# Side-chain changes in a nanobody modelled against a YbaB/EbfC protein

Target, a YbaB/EbfC family DNA-binding protein from Pseudonocardiaceae: MQNGTDDHDLGEMRETYERLADGIRKFRDELTDMRVTADSADGLVSATVSGRGELVELHIDPRVFHAPDSRRLAEQIMGTIRFAAGCARQDVFELAKPFLPPDAEIDRTDVDFDPSLHQLDRALGRTR

Starting nanobody (VHH): EVQLVESGGGLVQAGGSLRLSCVASGIGASFDTMAWYRQPPGNERDWVATIGEDFIRRADSVKGRFTVSRDNAKNTLYLQMNSLEPEDTATYYCWDEDAKIWGQGTLVTVSS

All structures and binding effects described here were computed, not measured. Numbering is sequential along each chain and follows no antibody scheme.

The site comprised a target strand, the loop after it and a neighboring helix. In the binder's CDR2, Asp54 and Ile56 formed backbone hydrogen bonds with target Ala41 and Asp39, respectively. Binder Phe55 lay against Gly79, Thr80 and Phe83 of the target helix. Binder Arg57 rested on target Val36 and Cys87 and formed a salt bridge with Asp91, while binder Arg58 paired with target Asp39. From the binder framework, Lys63 reached target Thr37, Thr48 and Glu57.

Each design was made from the best one so far, called the parent, and compared with it.

## CDR2 along the target strand

Design 1 combined p.Asp54Tyr, p.Ile56Val, p.Arg57Lys and p.Arg58His and was predicted to bind worse. No reliable pose emerged. Both salt-bridging arginines had been replaced, which may have mattered, but the effects of the four changes could not be separated.

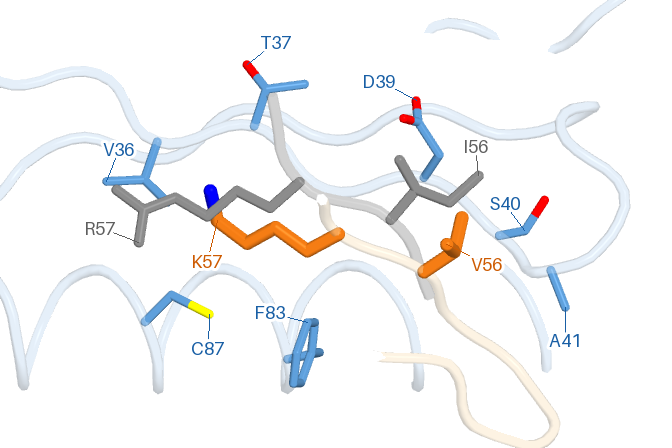
Changes p.Arg57Lys and p.Ile56Val near target Val36, Asp39, Ala41 and Cys87, with old side chains in gray, new ones in orange and target residues in blue. Only one of the repeated predictions is pictured each time, with dashes for its possible hydrogen bonds; the text counts only contacts that most of the models share.

Design 2, p.Arg57Phe alone, gave a predicted loss. The binder could not be placed with confidence. Phenylalanine offers nonpolar surface for target Val36 and Cys87 but no charge for Asp91, suggesting that packing alone was insufficient here.

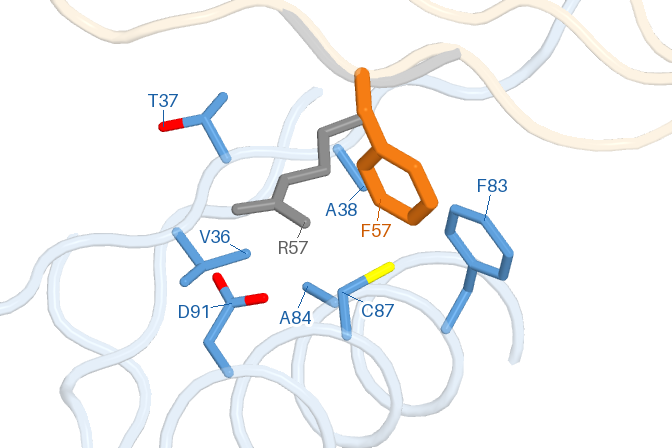
Change p.Arg57Phe, laid onto the parent's pose, beside target Val36, Cys87 and Asp91.

Design 3 carried p.Glu53Asn, p.Phe55Tyr, p.Arg57Asn and p.Arg58Ser and was disfavored by the calculation. Its pose was uncertain. Binder Glu53 had only grazed target Ala41, so exchanging both arginines for short, neutral residues seemed a likelier cause.

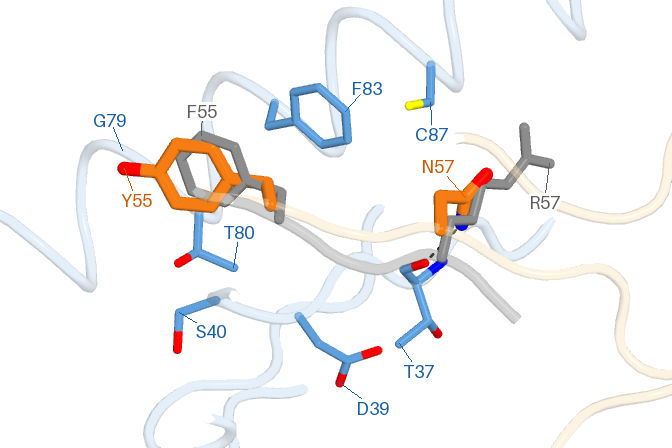
Changes p.Phe55Tyr and p.Arg57Asn with target Gly79, Thr80, Phe83 and Cys87.

With p.Gly52Lys, p.Asp54Arg, p.Ile56Pro and p.Arg57Lys in design 4, the modelled interface deteriorated. No dependable pose was found. Proline lacks an amide hydrogen and constrains the backbone, so it may have disrupted pairing with target Asp39, although the other changes could have contributed.

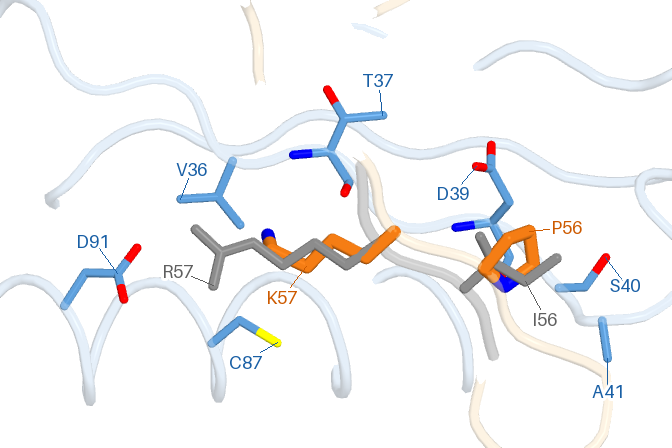
Changes p.Arg57Lys and p.Ile56Pro, laid onto the parent's pose, near target Asp39, Ala41 and Asp91.

Design 5 introduced p.Arg57Gln and was predicted to bind worse, again with an unresolved pose. Glutamine can form hydrogen bonds but is neutral and shorter than arginine. Together with design 2, this suggested that target Asp91 called for a long, positively charged partner.

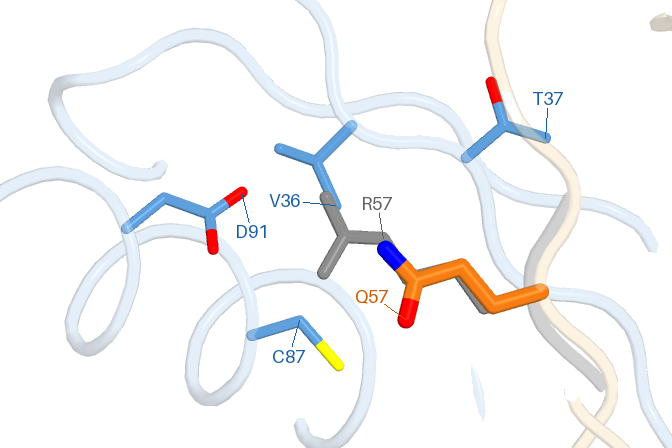
Change p.Arg57Gln, laid onto the parent's pose, with target Val36, Thr37, Cys87 and Asp91.

Design 6 introduced p.Ile56Phe and gave a predicted gain. The backbone bond to target Asp39 persisted, and where isoleucine had packed only against Ala41, the ring covered Asp39, Ser40 and Ala41. Binder Phe55 also gained contact with target Asp39 and Ser40. Broader packing along the strand plausibly explained the gain, and this design became the parent.

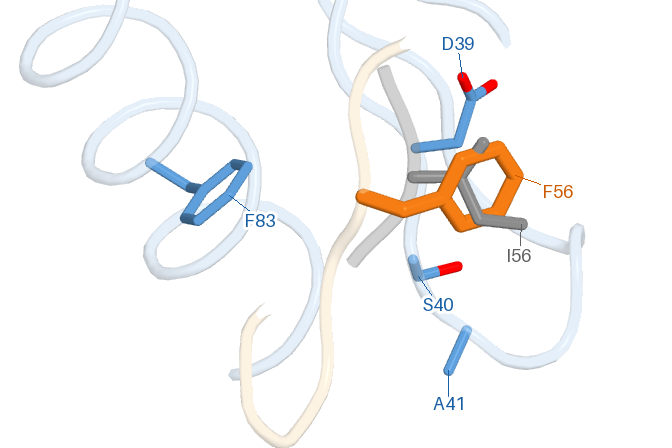
Change p.Ile56Phe beside target Asp39, Ser40 and Ala41.

## CDR2 between the strand and the helix

Design 7 combined p.Gly52Pro, p.Asp54Glu, p.Phe55Ile and p.Phe56Val and produced a large predicted loss. Its placement was unreliable. Two rings that had covered the target strand and helix were gone, and proline may have distorted CDR2, but no single cause was isolated.

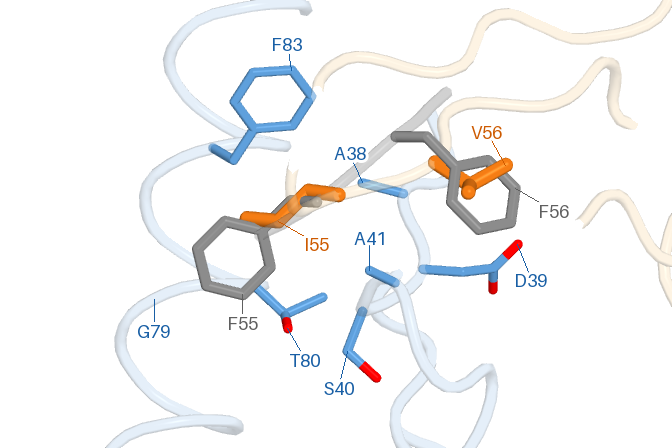
Changes p.Phe55Ile and p.Phe56Val among target Asp39, Ala41, Thr80 and Phe83.

In design 8, p.Phe55Tyr left predicted binding about the same. Tyrosine kept phenylalanine's contacts with target Asp39, Ser40, Gly79, Thr80 and Phe83, so the site appeared to accommodate the hydroxyl without benefiting from it. The parent was retained.

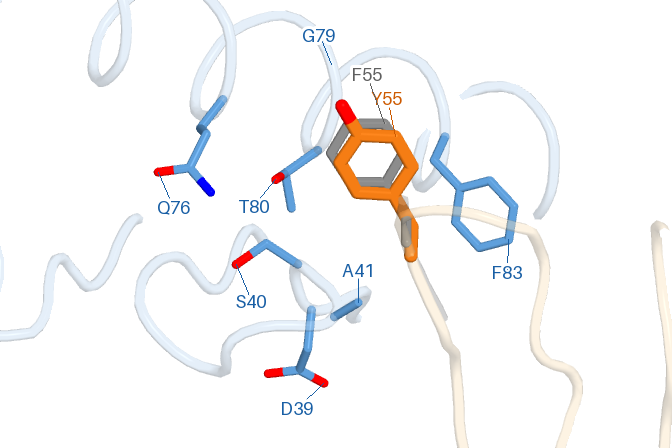
Change p.Phe55Tyr with target Asp39, Ser40, Gly79, Thr80 and Phe83.

Design 9, with p.Asp54Leu, p.Phe55Leu, p.Phe56Ile and p.Arg58Lys, was strongly disfavored by the calculation. It yielded no trustworthy pose, although binder positions 55 and 56 stayed hydrophobic and 58 stayed positive. Side-chain shape may therefore have mattered, as may the replacement of binder Asp54.

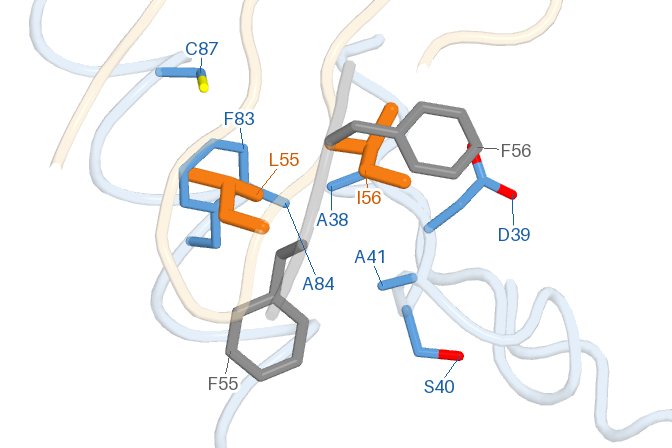
Changes p.Phe55Leu and p.Phe56Ile, laid onto the parent's pose, near target Asp39, Ser40, Ala41 and Phe83.

The single change p.Arg58Tyr in design 10 caused a large predicted loss. It removed the charge paired with target Asp39 and added a bulky ring. Without a reliable pose, the missing salt bridge could not be distinguished from a poor fit of tyrosine itself.

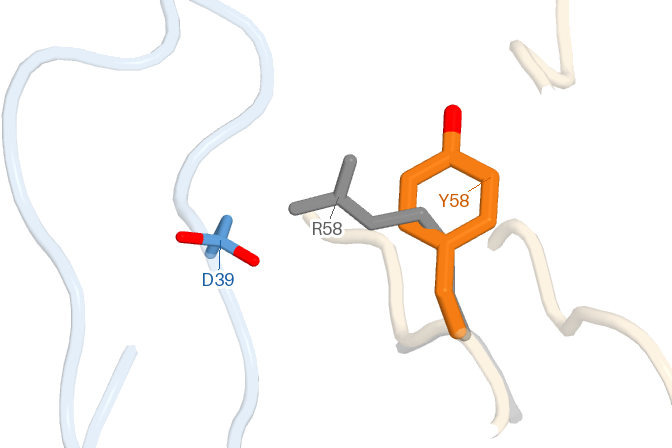
Change p.Arg58Tyr beside target Asp39.

Design 11, p.Phe55Leu, was predicted to bind far worse, and its contacts could not be established. Since tyrosine had been tolerated, the position appeared to need an aromatic ring. A flat ring can lie close to the helix at target Gly79 and meet Phe83 in a way that branched leucine probably cannot.

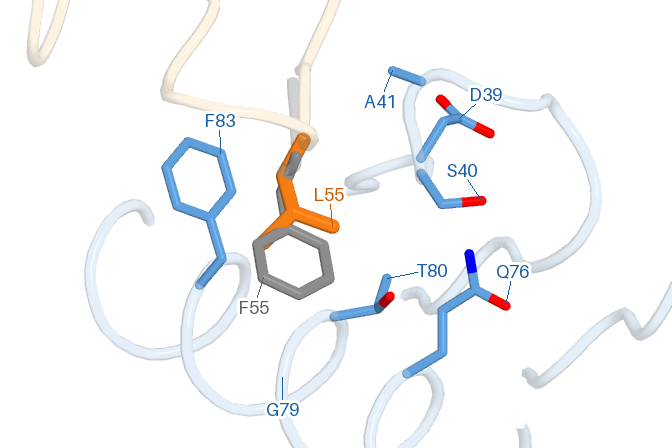
Change p.Phe55Leu with target Ser40, Gly79, Thr80 and Phe83.

When design 12 combined p.Gly52Val, p.Phe55Ser, p.Phe56Tyr and p.Arg57Gly, the modelled interface deteriorated sharply. No pose could be assigned with confidence. The binder had lost both the ring on the target helix and the arginine paired with target Asp91, consistent with the earlier single changes.

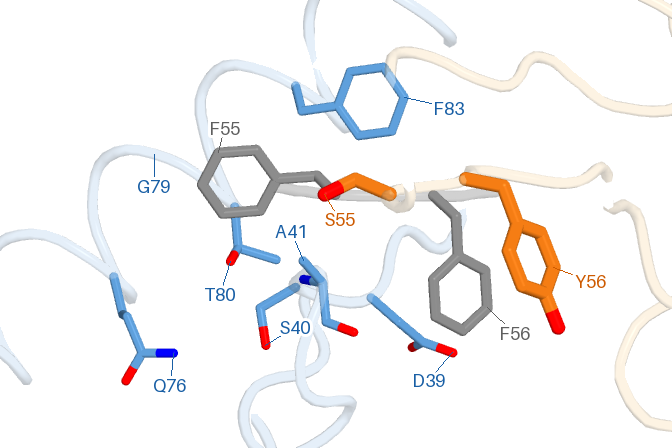
Changes p.Phe55Ser and p.Phe56Tyr near target Asp39, Ala41, Gly79 and Phe83.

## Target Phe83 and the surrounding binder loops

Design 13 carried p.Thr33Asn, p.Gly52Ala, p.Phe55Tyr and p.Ala99Leu and was favored by the calculation. Binder Gly52 had scarcely reached target Phe83, whereas alanine packed against it. Binder Tyr55 kept the contacts with the target helix and Ser40 but not Asp39. Positions 33 in CDR1 and 99 in CDR3 made no consistent contact before or after. Because p.Phe55Tyr alone had been neutral, the added methyl at 52 was a plausible but unproven contributor. All four changes passed into the new parent.

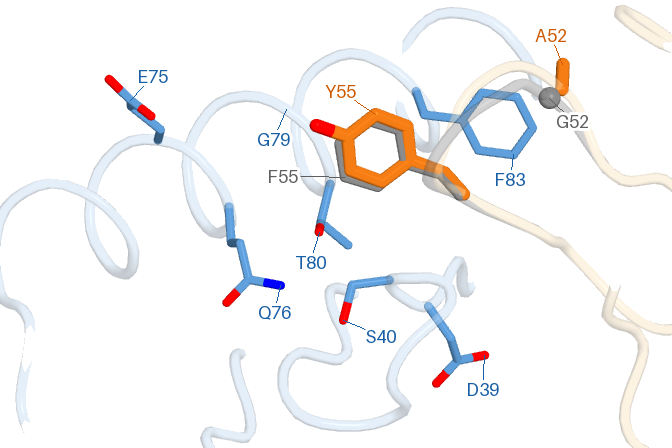
Changes p.Phe55Tyr and p.Gly52Ala with target Ser40, Gly79, Thr80 and Phe83.

In design 14, p.Tyr55Arg, p.Phe56Gln, p.Arg57His and p.Arg58Gly gave a large predicted loss. The pose was indeterminate. Replacing both rings and both salt-bridging arginines probably removed most of CDR2's side-chain fit to the target.

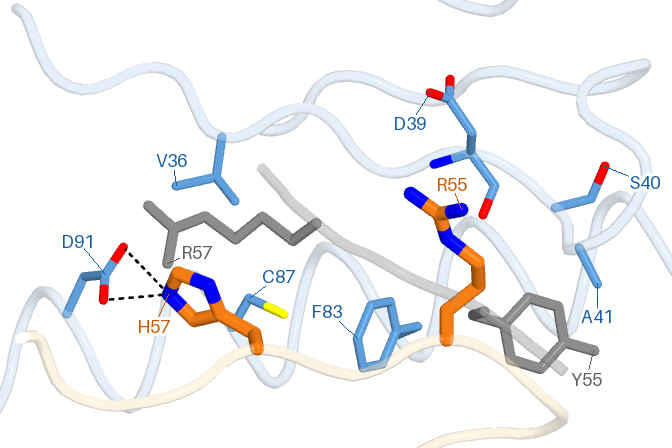
Changes p.Tyr55Arg and p.Arg57His near target Val36, Asp39, Phe83, Cys87 and Asp91.

Design 15, p.Asp32Glu, was essentially neutral in the calculation. Neither acidic side chain at this CDR1 position engaged the target consistently, so the extra methylene presumably had little to act on. The change was not kept.

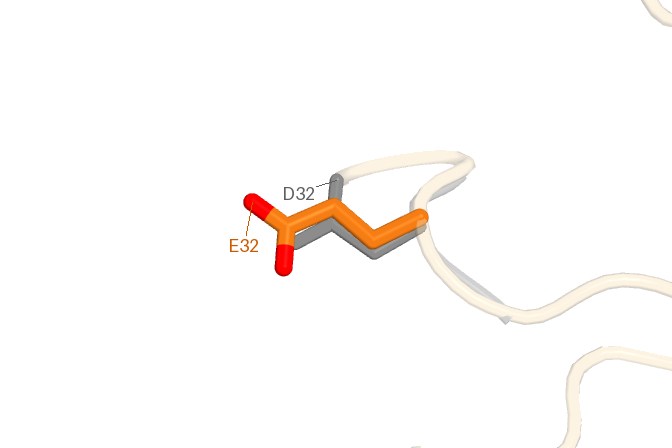
Change p.Asp32Glu, with no target residue close enough to be drawn.

Design 16 combined p.Ala52Lys, p.Phe56Val, p.Arg58His and p.Glu97Asn and was predicted to bind better, so all four changes were kept. Binder Lys52 still lay against target Phe83, an arrangement that suits its long aliphatic stem. Binder Val56 retained the backbone bond to target Asp39 and packing with Asp39 and Ala41, but neither it nor binder Tyr55 touched target Ser40 any longer. Binder His58 gave up the salt bridge and found no stable replacement, while position 97 in CDR3 remained without a consistent contact.

These contacts did not explain the gain. They did show that Phe56 and Arg58 were dispensable in this binder. Lys52, Val56 and His58 had each appeared in disfavored combinations, so those results had been poor guides to the individual residues.

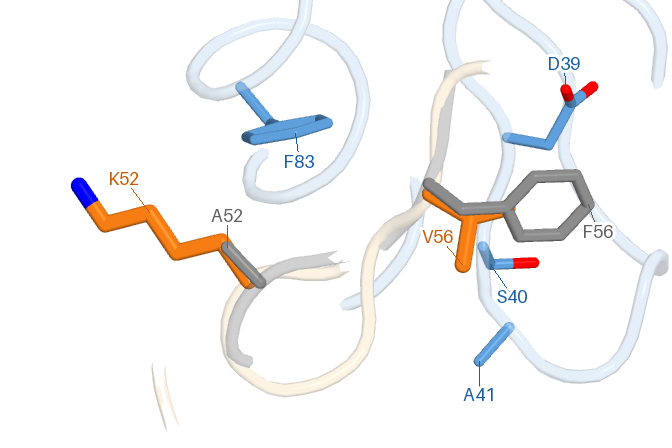
Changes p.Phe56Val and p.Ala52Lys with target Asp39, Ser40, Ala41 and Phe83.

## The interface as a whole

Design 16 was the best overall and was predicted to bind far better than the starting nanobody, with a confidently modelled interface. Relative to the start, it carried p.Thr33Asn, p.Gly52Lys, p.Phe55Tyr, p.Ile56Val, p.Arg58His, p.Glu97Asn and p.Ala99Leu.

Final sequence: EVQLVESGGGLVQAGGSLRLSCVASGIGASFDNMAWYRQPPGNERDWVATIKEDYVRHADSVKGRFTVSRDNAKNTLYLQMNSLEPEDTATYYCWDNDLKIWGQGTLVTVSS

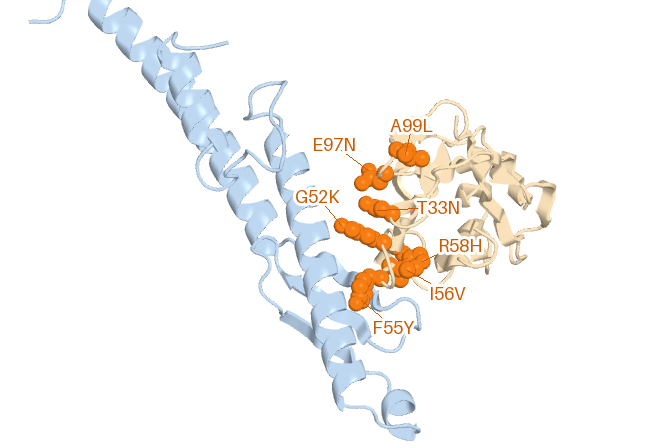
The final complex, with the target in pale blue, the binder in pale orange and side chains that differ from the start as orange spheres.

The predictions favored an interface carried by binder positions 52 and 54 to 57 in CDR2. The clearest preferences were phenylalanine or tyrosine at 55, against target Gly79, Thr80 and Phe83, and arginine at 57, crossing target Val36 and Cys87 to pair with Asp91. Binder positions 54 and 56 supplied backbone hydrogen bonds to target Ala41 and Asp39. Aspartate remained at 54 in every favored design but was never changed alone. Position 56 accepted several hydrophobic residues, with phenylalanine preferred to isoleucine in a direct comparison. At 52, the favored combinations placed alanine or lysine against target Phe83.

The calculation disfavored every design that replaced binder Arg57 or removed the aromatic ring at 55. It also argued against tyrosine at 58, although histidine was accepted there in combination, and less directly against proline at 52 or 56.